# Fitting a Helix to Methionine Sulfoxide Reductase

A site that mixes aromatic rings with charged groups poses a chemical problem: a binder must cover the nonpolar surface while giving partners to the polar atoms it shields from water. The peptide-methionine (S)-S-oxide reductase of Paenibacillus presents such a site, with tryptophans and tyrosines lying among arginines.

Target sequence: MGNETIRLGMGCFWGPEAWIGAMEGVVGTMAGLAGGQSEDPGYRQPADHSETVQVVYDEAVLLLEQLLEQFWQRHRPAAINGYRAEPRYRSLILCTNEPQLQVAQQLQQADEARKETIIRLDTTFYPVDERHQKYYLQRQPDVLEQLVELYEATVSDWDVKALDTTLAARLNGWTRQQTTVERIRAELPSWPEPLEPLMQQRYEQLLDTMIDRSVANEN

The starting design is a 64-residue minibinder that meets the target mainly through its first helix.

Starting sequence: EDEEDEFLLEDFYDMFIKELEDLLEDFEEDKGGDPEDYYEFIKEFLRITRRFLNFLSEFLERRR

Here is the predicted structure of the unmutated complex.
């Protein structure tokens, strides 16, 4: 069973990218603009697009229903939609296929508050620049540097960005206490691509560093 | 149900902070010492702050 993609809008994408990135079954996150008609929007000039998080998830591990229940638990659609007149912040579910659309629409009917969410079939997505990805992780320079070094040391000829990885999504959430080092460690064997033993060892070393920070925060 | 309003506050705080960061970046890129640039910056700063203050006022009223 393959990965699925969906885009979710619920206000500023900083927080949602973090808590979504922490969920088991999420393969990756990407912050971007979507939901409008304009071509070539940018972070400063979003035009009629809204801030969204692109979620790639393994449907064998995380059901769409579970993701969308969390989506609706983590924001108030009417409050988001009413904050600004411009469409930058909207409650959106942008489905990439008809089965997703049907599930989202069915779940929407379960609660009157959910009816403020705009649900659409829409496959267009405009990623924002790297400096806006994994906002909270990028404010942890010691962790970010270790993540970057890990991938630069082991992926020599590929254009793989450390911020686009499953580990980056989990660490982004970890900075916001949305997951734990223990849960991340437990997930490693089940991630889509098996890690070579050296990469596994480097992941474990990085995670050990994060444990030290957790102990310091228990004051 | 309303006991999970912490996410709502954090969401709007992030939107407020993002608007301020964008305003500051635009100002720093465009300023050339022209006094009108400072006035426009302050006007927009107040507008952004008032928007968030209005949200906070409504948020606090609902929790009573």
């Amino acid at each position: 069973m393959g990965n699925e993609t969906i885009r979710l809008g619920m206000g500023c994408f900083w927080g949602p990218e973090a808590w979504i990135g922490a969920m088991e079954g999420v393969v990756g996150t990407m912050a971007g603009l979507a939901g409008g008609q304009s071509e070539d929007p940018g972070y400063r000039q979003p035009a009629d697009h809204s801030e969204t998080v692109q979620v790639v998830y393994d449907e064998a591990v995380l059901l769409l229903e579970q993701l969308l229940e969390q989506f609706w638990q983590r924001h108030r659609p009417a409050a988001i939609n009413g904050y600004r007149a411009e469409p930058r912040y909207r409650s959106l579910i942008l489905c990439t296929n008809e089965p997703q659309l049907q599930v989202a629409q069915q779940l929407q009917q379960a609660d009157e508050a959910r009816k403020e969410t705009i649900i659409r079939l829409d496959t267009t997505f405009y990623p924002v620049d790297e400096r806006h990805q994994k906002y909270y992780l990028q404010r942890q320079p010691d962790v970010l540097e270790q993540l970057v070094e890990l991938y630069e040391a082991t992926v020599s000829d590929w254009d793989v960005k450390a911020l686009d990885t499953t580990l980056a999504a989990r660490l982004n959430g970890w900075t916001r206490q949305q997951t734990t080092v223990e849960r991340i460690r437990a997930e490693l064997p089940s991630w889509p691509e098996p890690l070579e033993p050296l990469m596994q060892q480097r992941y474990e070393q990085l995670l050990d560093t994060m444990i030290d920070r957790s102990v310091a925060n228990e004051n | 149900e309303d006991e999970e309003d912490e996410f709502l506050l954090e969401d709007f705080y992030d939107m407020f902070i993002k608007e301020l960061e964008d305003l500051l970046e635009d100002f720093e890129e465009d300023k050339g010492g022209d006094p009108e640039d400072y006035y426009e910056f302050i006007k927009e700063f107040l507008r952004i702050t008032r928007r968030f203050l209005n949200f906070l006022s409504e948020f606090l009223e609902r929790r009573r």

All structures here are computed, so every effect on binding is a prediction, not a measurement. Each trial mutates the working design, the best so far, and is compared with it.

## Trial 1: K18H

Binder Lys18 lies against the target's Cys12, Trp14, Tyr43 and Tyr89, hydrogen-bonding to Tyr43 and forming a salt bridge with Glu51, though Arg88 is close. Histidine here underperforms in silico. It hydrogen-bonds to Tyr43 and Glu51 and touches Phe13, but gives up the salt bridge and the Tyr89 contact, which may account for the loss.

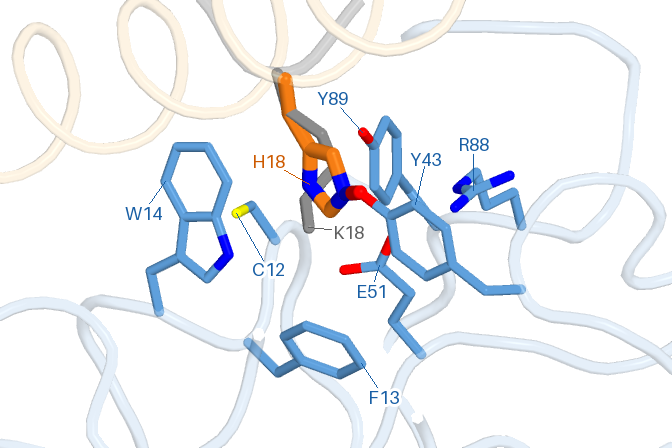
K18H near target Trp14, Tyr43 and Glu51, with the old side chain gray, the new one orange and target residues blue. Dashes in these pictures mark polar contacts in a single prediction; some don't hold up in repeat predictions, and the text doesn't count them.

## Trial 2: L8V

Binder Leu8 rests on target Arg76. Shortening it to valine has a neutral predicted effect. Valine reaches the same arginine, so leucine's extra carbon appears dispensable.

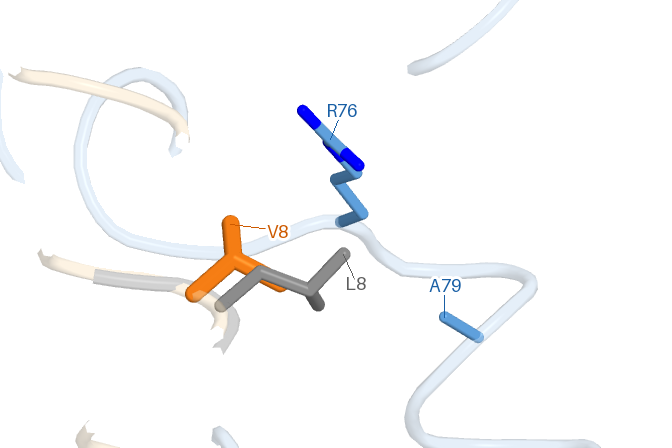
L8V beside target Arg76 and Ala79.

## Trial 3: D2W and F12I

Binder Asp2 has no lasting contact, while Phe12 covers the target's Ala79, Ile80 and Tyr83. The double mutant is level by the score. Trp2 finds no partner, and Ile12 keeps only Tyr83. Binder Leu8 now reaches Ala79, perhaps compensating.

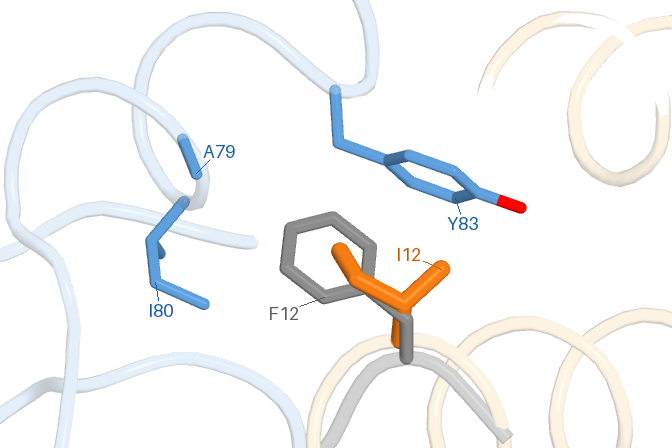
F12I with target Ala79, Ile80 and Tyr83.

## Trial 4: K18Y

Tyrosine replaces binder Lys18, which reaches past target Trp14 and Tyr43 to pair with Glu51. The variant is far less likely to bind, by the model. No reliable pose emerges, so its contacts are unknown. A large, rigid ring may fit poorly where a flexible chain lay.

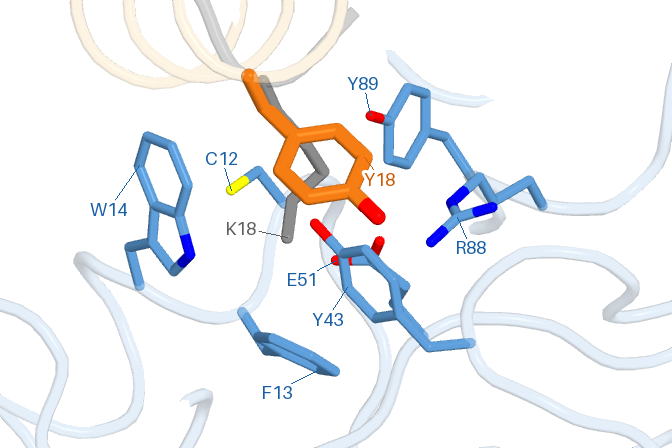
K18Y laid onto the working design's pose, among target Trp14, Tyr43, Glu51 and Tyr89.

## Trial 5: F7N

Binder Phe7 leans on target Arg74. With asparagine, the design performs about equally in silico. Asn7 only grazes the arginine, suggesting that the ring contributes little.

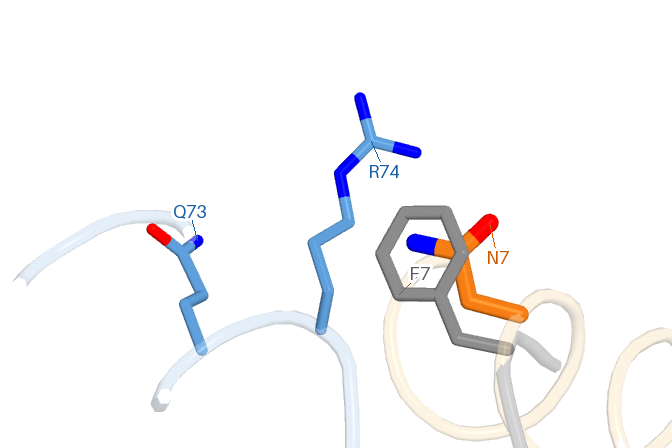
F7N near target Gln73 and Arg74.

## Trial 6: D22Y and D26W

Binder Asp22 touches and hydrogen-bonds to target Tyr43, and Asp26 forms a salt bridge with target Arg44. Making both aromatic is predicted to destabilize the complex. Tyr22 shifts to Arg44 and bonds to its backbone, Trp26 has no steady partner, and binder Lys18 loses its bond to Tyr43. The lost salt bridge or the weakened hold on Tyr43 could be responsible.

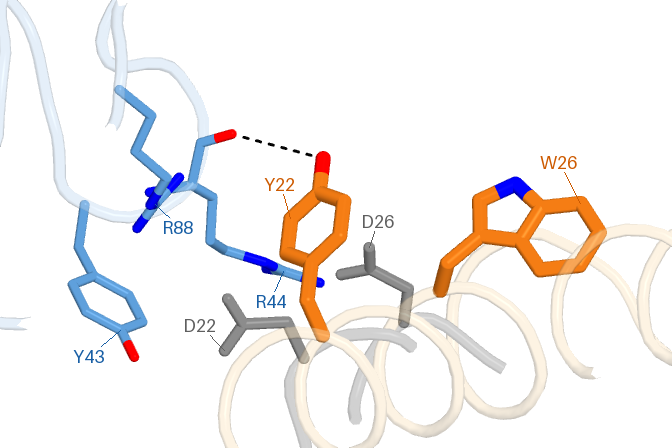
D22Y and D26W near target Tyr43, Arg44 and Arg88.

## Trial 7: F7Y and D14T

Binder Phe7 contacts target Arg74, while Asp14 sits against target Cys12 and Trp14 and hydrogen-bonds to Tyr136. These mutations leave the design about as likely to bind, by the model. Tyr7 adds target Gln73, Thr14 retains only Cys12, and binder Ile17 leaves Trp14. Gains and losses may cancel.

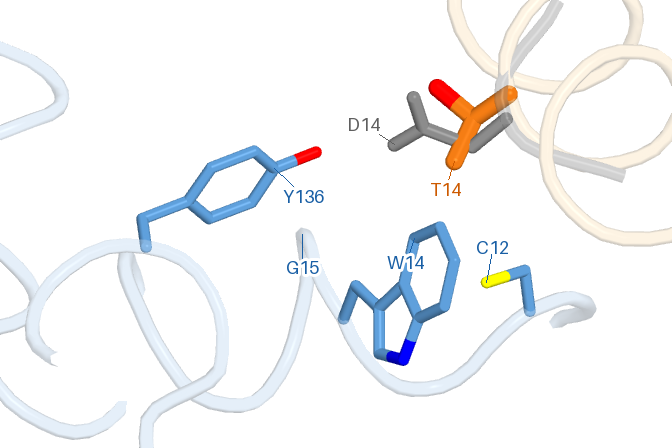
D14T with target Cys12, Trp14 and Tyr136.

## Trial 8: M15I

Binder Met15 nestles among target Cys12, Tyr83 and Tyr89. For isoleucine, the predicted effect is negligible. It touches the same residues, so a branched hydrophobic chain seems an adequate substitute.

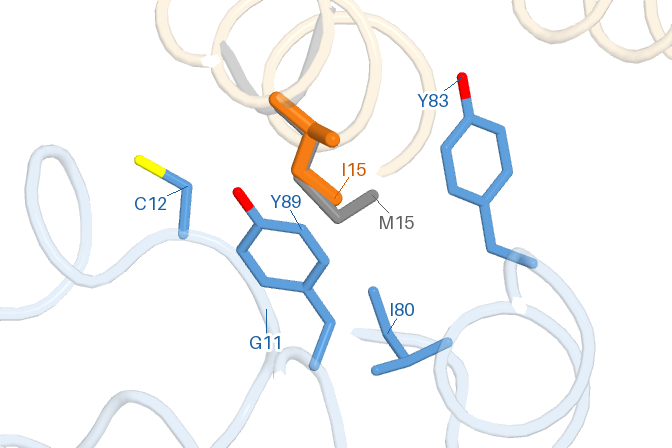
M15I among target Cys12, Tyr83 and Tyr89.

## Trial 9: E4Q and K18R

Binder Glu4 has no steady partner, and Lys18 pairs with target Glu51. The variant is comparable by the score. Gln4 hydrogen-bonds to the backbone of target Gln73. Arg18 preserves the salt bridge and the bond to Tyr43, but loses Tyr89 and remains near the like-charged Arg88. Both mutations may be neutral, or they may offset each other.

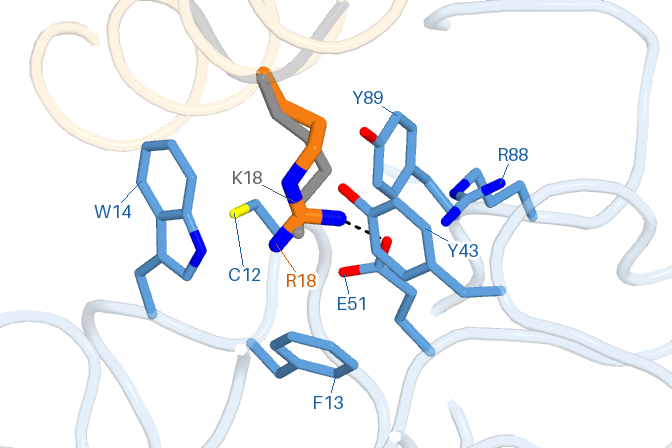
K18R near target Tyr43, Glu51 and Arg88.

## Trial 10: F12S

Serine replaces binder Phe12, the ring over target Ala79, Ile80 and Tyr83. Predicted stability is essentially unchanged. Ser12 makes no lasting contact, yet the binder adjusts elsewhere: Glu4 pairs with target Arg76 and Asp11 bonds to the Cys12 backbone, while Glu19 parts from Arg84. The ring appears replaceable.

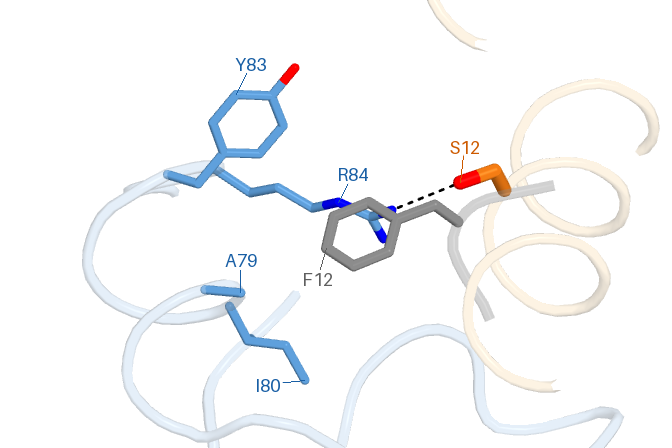
F12S near target Ala79, Ile80, Tyr83 and Arg84.

## Trial 11: D2Q and D5E

Binder Asp2 is unengaged, and Asp5 forms a salt bridge with target Arg76. The mutant matches the working design in silico. Neither new residue holds a contact, so this salt bridge is probably worth little.

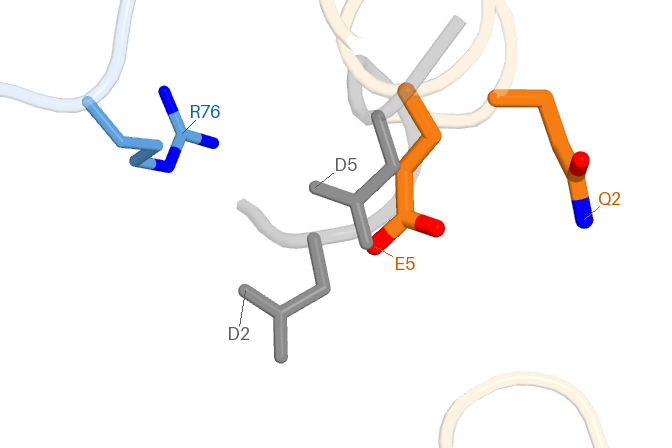
D5E and D2Q, shown with target Arg76.

## Trial 12: D22I

Isoleucine removes the charge of binder Asp22 and its hydrogen bond to target Tyr43. The mutation is predicted to stabilize the complex and enters the working design. Ile22 lies against Tyr43 and Arg44, and binder Glu19 gains contact with target Tyr89, although Lys18 loses its bond to Tyr43. Nonpolar cover for the tyrosine ring plausibly outweighs hydrogen bonds that water could also supply.

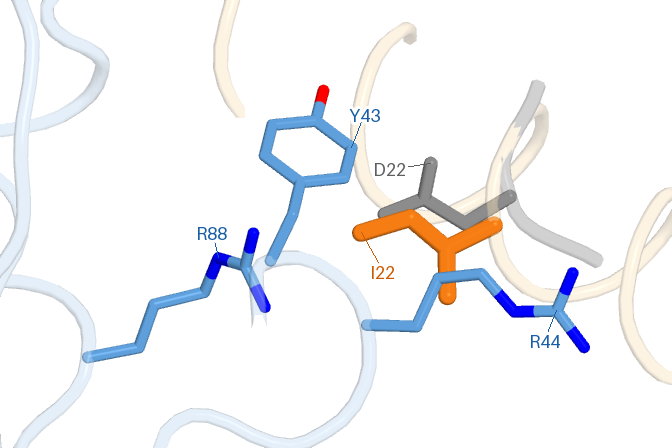
D22I beside target Tyr43, Arg44 and Arg88.

## Trial 13: F7M and K18R

Binder Phe7 rests on target Arg74, and Lys18 now touches target Cys12, Trp14 and Tyr43 while pairing with Glu51. The predicted effect of mutating both is strongly negative. Yet Met7 keeps Arg74, and Arg18 keeps the salt bridge, bonds to Tyr43 and adds Phe13, still close to Arg88. These contacts do not explain the drop, and neither mutation can be singled out.

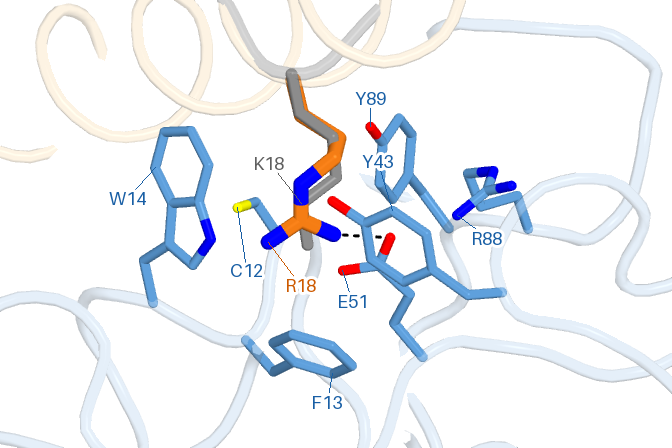
K18R among target Phe13, Tyr43, Glu51 and Arg88.

## Trial 14: K18E

Glutamate reverses the charge of binder Lys18, which lies near both Glu51 and Arg88 of the target. The variant outperforms the working design in silico and replaces it. Glu18 stays against Cys12, Trp14 and Tyr43 and hydrogen-bonds to both Tyr43 and Tyr89, a pairing not seen with the other residues tried here. Binder Glu21 also gains contact with Trp14. The tyrosine bonds, with relief from repulsion by Arg88, may repay the cost of a negative charge near Glu51.

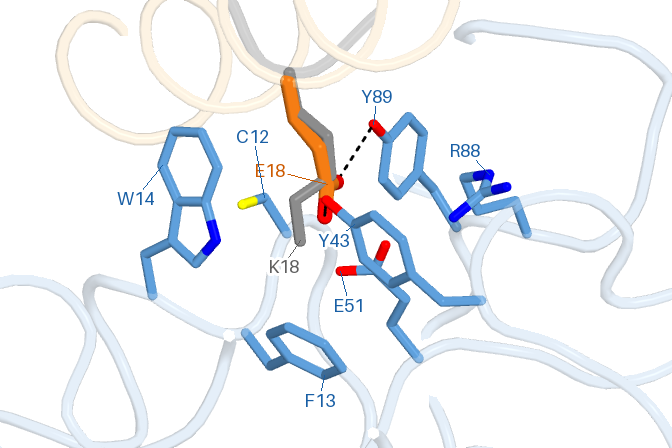
K18E among target Tyr43, Glu51, Arg88 and Tyr89.

## Trial 15: E4Q and L8V

Binder Glu4 only brushes target Arg76, on which Leu8 rests. The double mutant is superior by the score, and both mutations are carried forward. Gln4 hydrogen-bonds to the backbone of target Trp72 and Gln73, while Val8 touches His75 as well as Arg76. An amide can donate hydrogen bonds that a carboxylate cannot, which may help secure this end of the helix. Each mutation appeared earlier in a neutral trial, however, so the credit cannot be assigned.

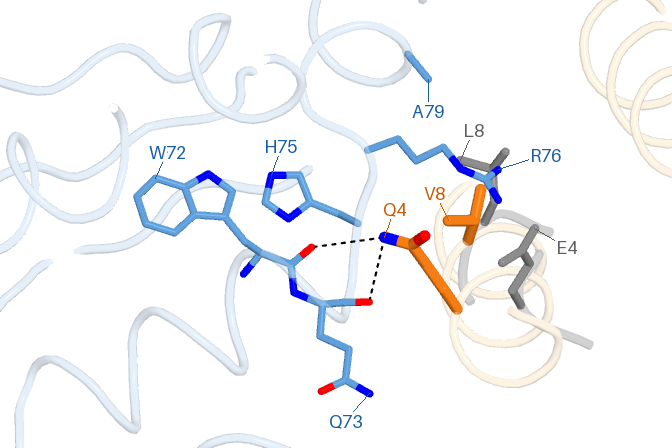
E4Q and L8V with target Trp72, Gln73, His75 and Arg76.

## Trial 16: F7E and M15S

Binder Phe7 contacts target Arg74. Met15 now touches target Gly11, Cys12, Ile80, Tyr83 and Tyr89, with a backbone hydrogen bond to the last. The mutant is markedly inferior by the score. Glu7 gains a salt bridge with Arg74, but Ser15 keeps only its contacts with the tyrosine rings. Since position 7 tolerated asparagine and position 15 isoleucine, lost hydrophobic bulk at 15 is the likelier cause, though it is not tested alone.

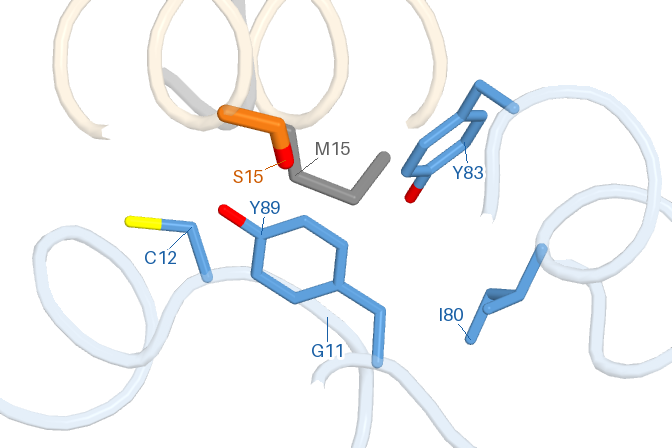
M15S among target Gly11, Cys12, Ile80, Tyr83 and Tyr89.

## The final design

The best design, from trial 15, carries E4Q, L8V, K18E and D22I. It far outperforms the start in silico, and its interface is modelled with confidence.

Final sequence: EDEQDEFVLEDFYDMFIEELEILLEDFEEDKGGDPEDYYEFIKEFLRITRRFLNFLSEFLERRR

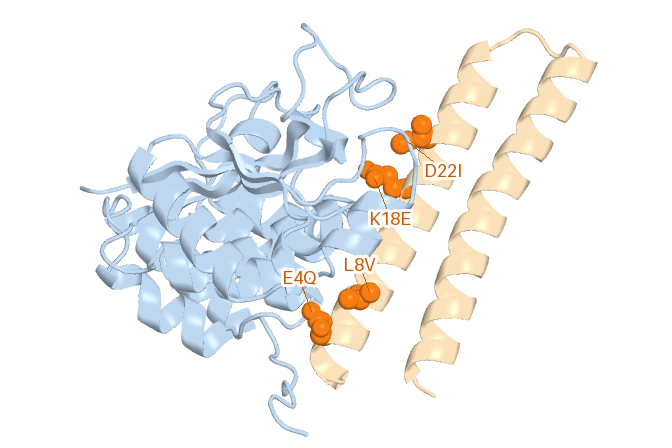
The final complex, with the target pale blue, the binder pale orange and the mutated side chains as orange spheres.

## What this target wants from a binder

The predictions favor an interface centered on binder positions 15, 18 and 22. Position 15 suits a sizeable hydrophobic chain, methionine or isoleucine, among target Cys12, Tyr83 and Tyr89. Position 18 does best with glutamate bonding to target Tyr43 and Tyr89, and position 22 with isoleucine covering Tyr43. Near the N-terminus, glutamine at 4 together with valine at 8 is favored against the target segment from Trp72 to Arg76.

Acidic binder residues at 10, 19, 21, 25, 26 and 29 pair with target arginines, though their individual worth is untested. Positions 2, 5, 7 and 12 tolerate some substitution. The predictions argue against histidine or tyrosine at 18 and paired aromatics at 22 and 26. Less certainly, they disfavor serine at 15 and the combination of methionine at 7 with arginine at 18.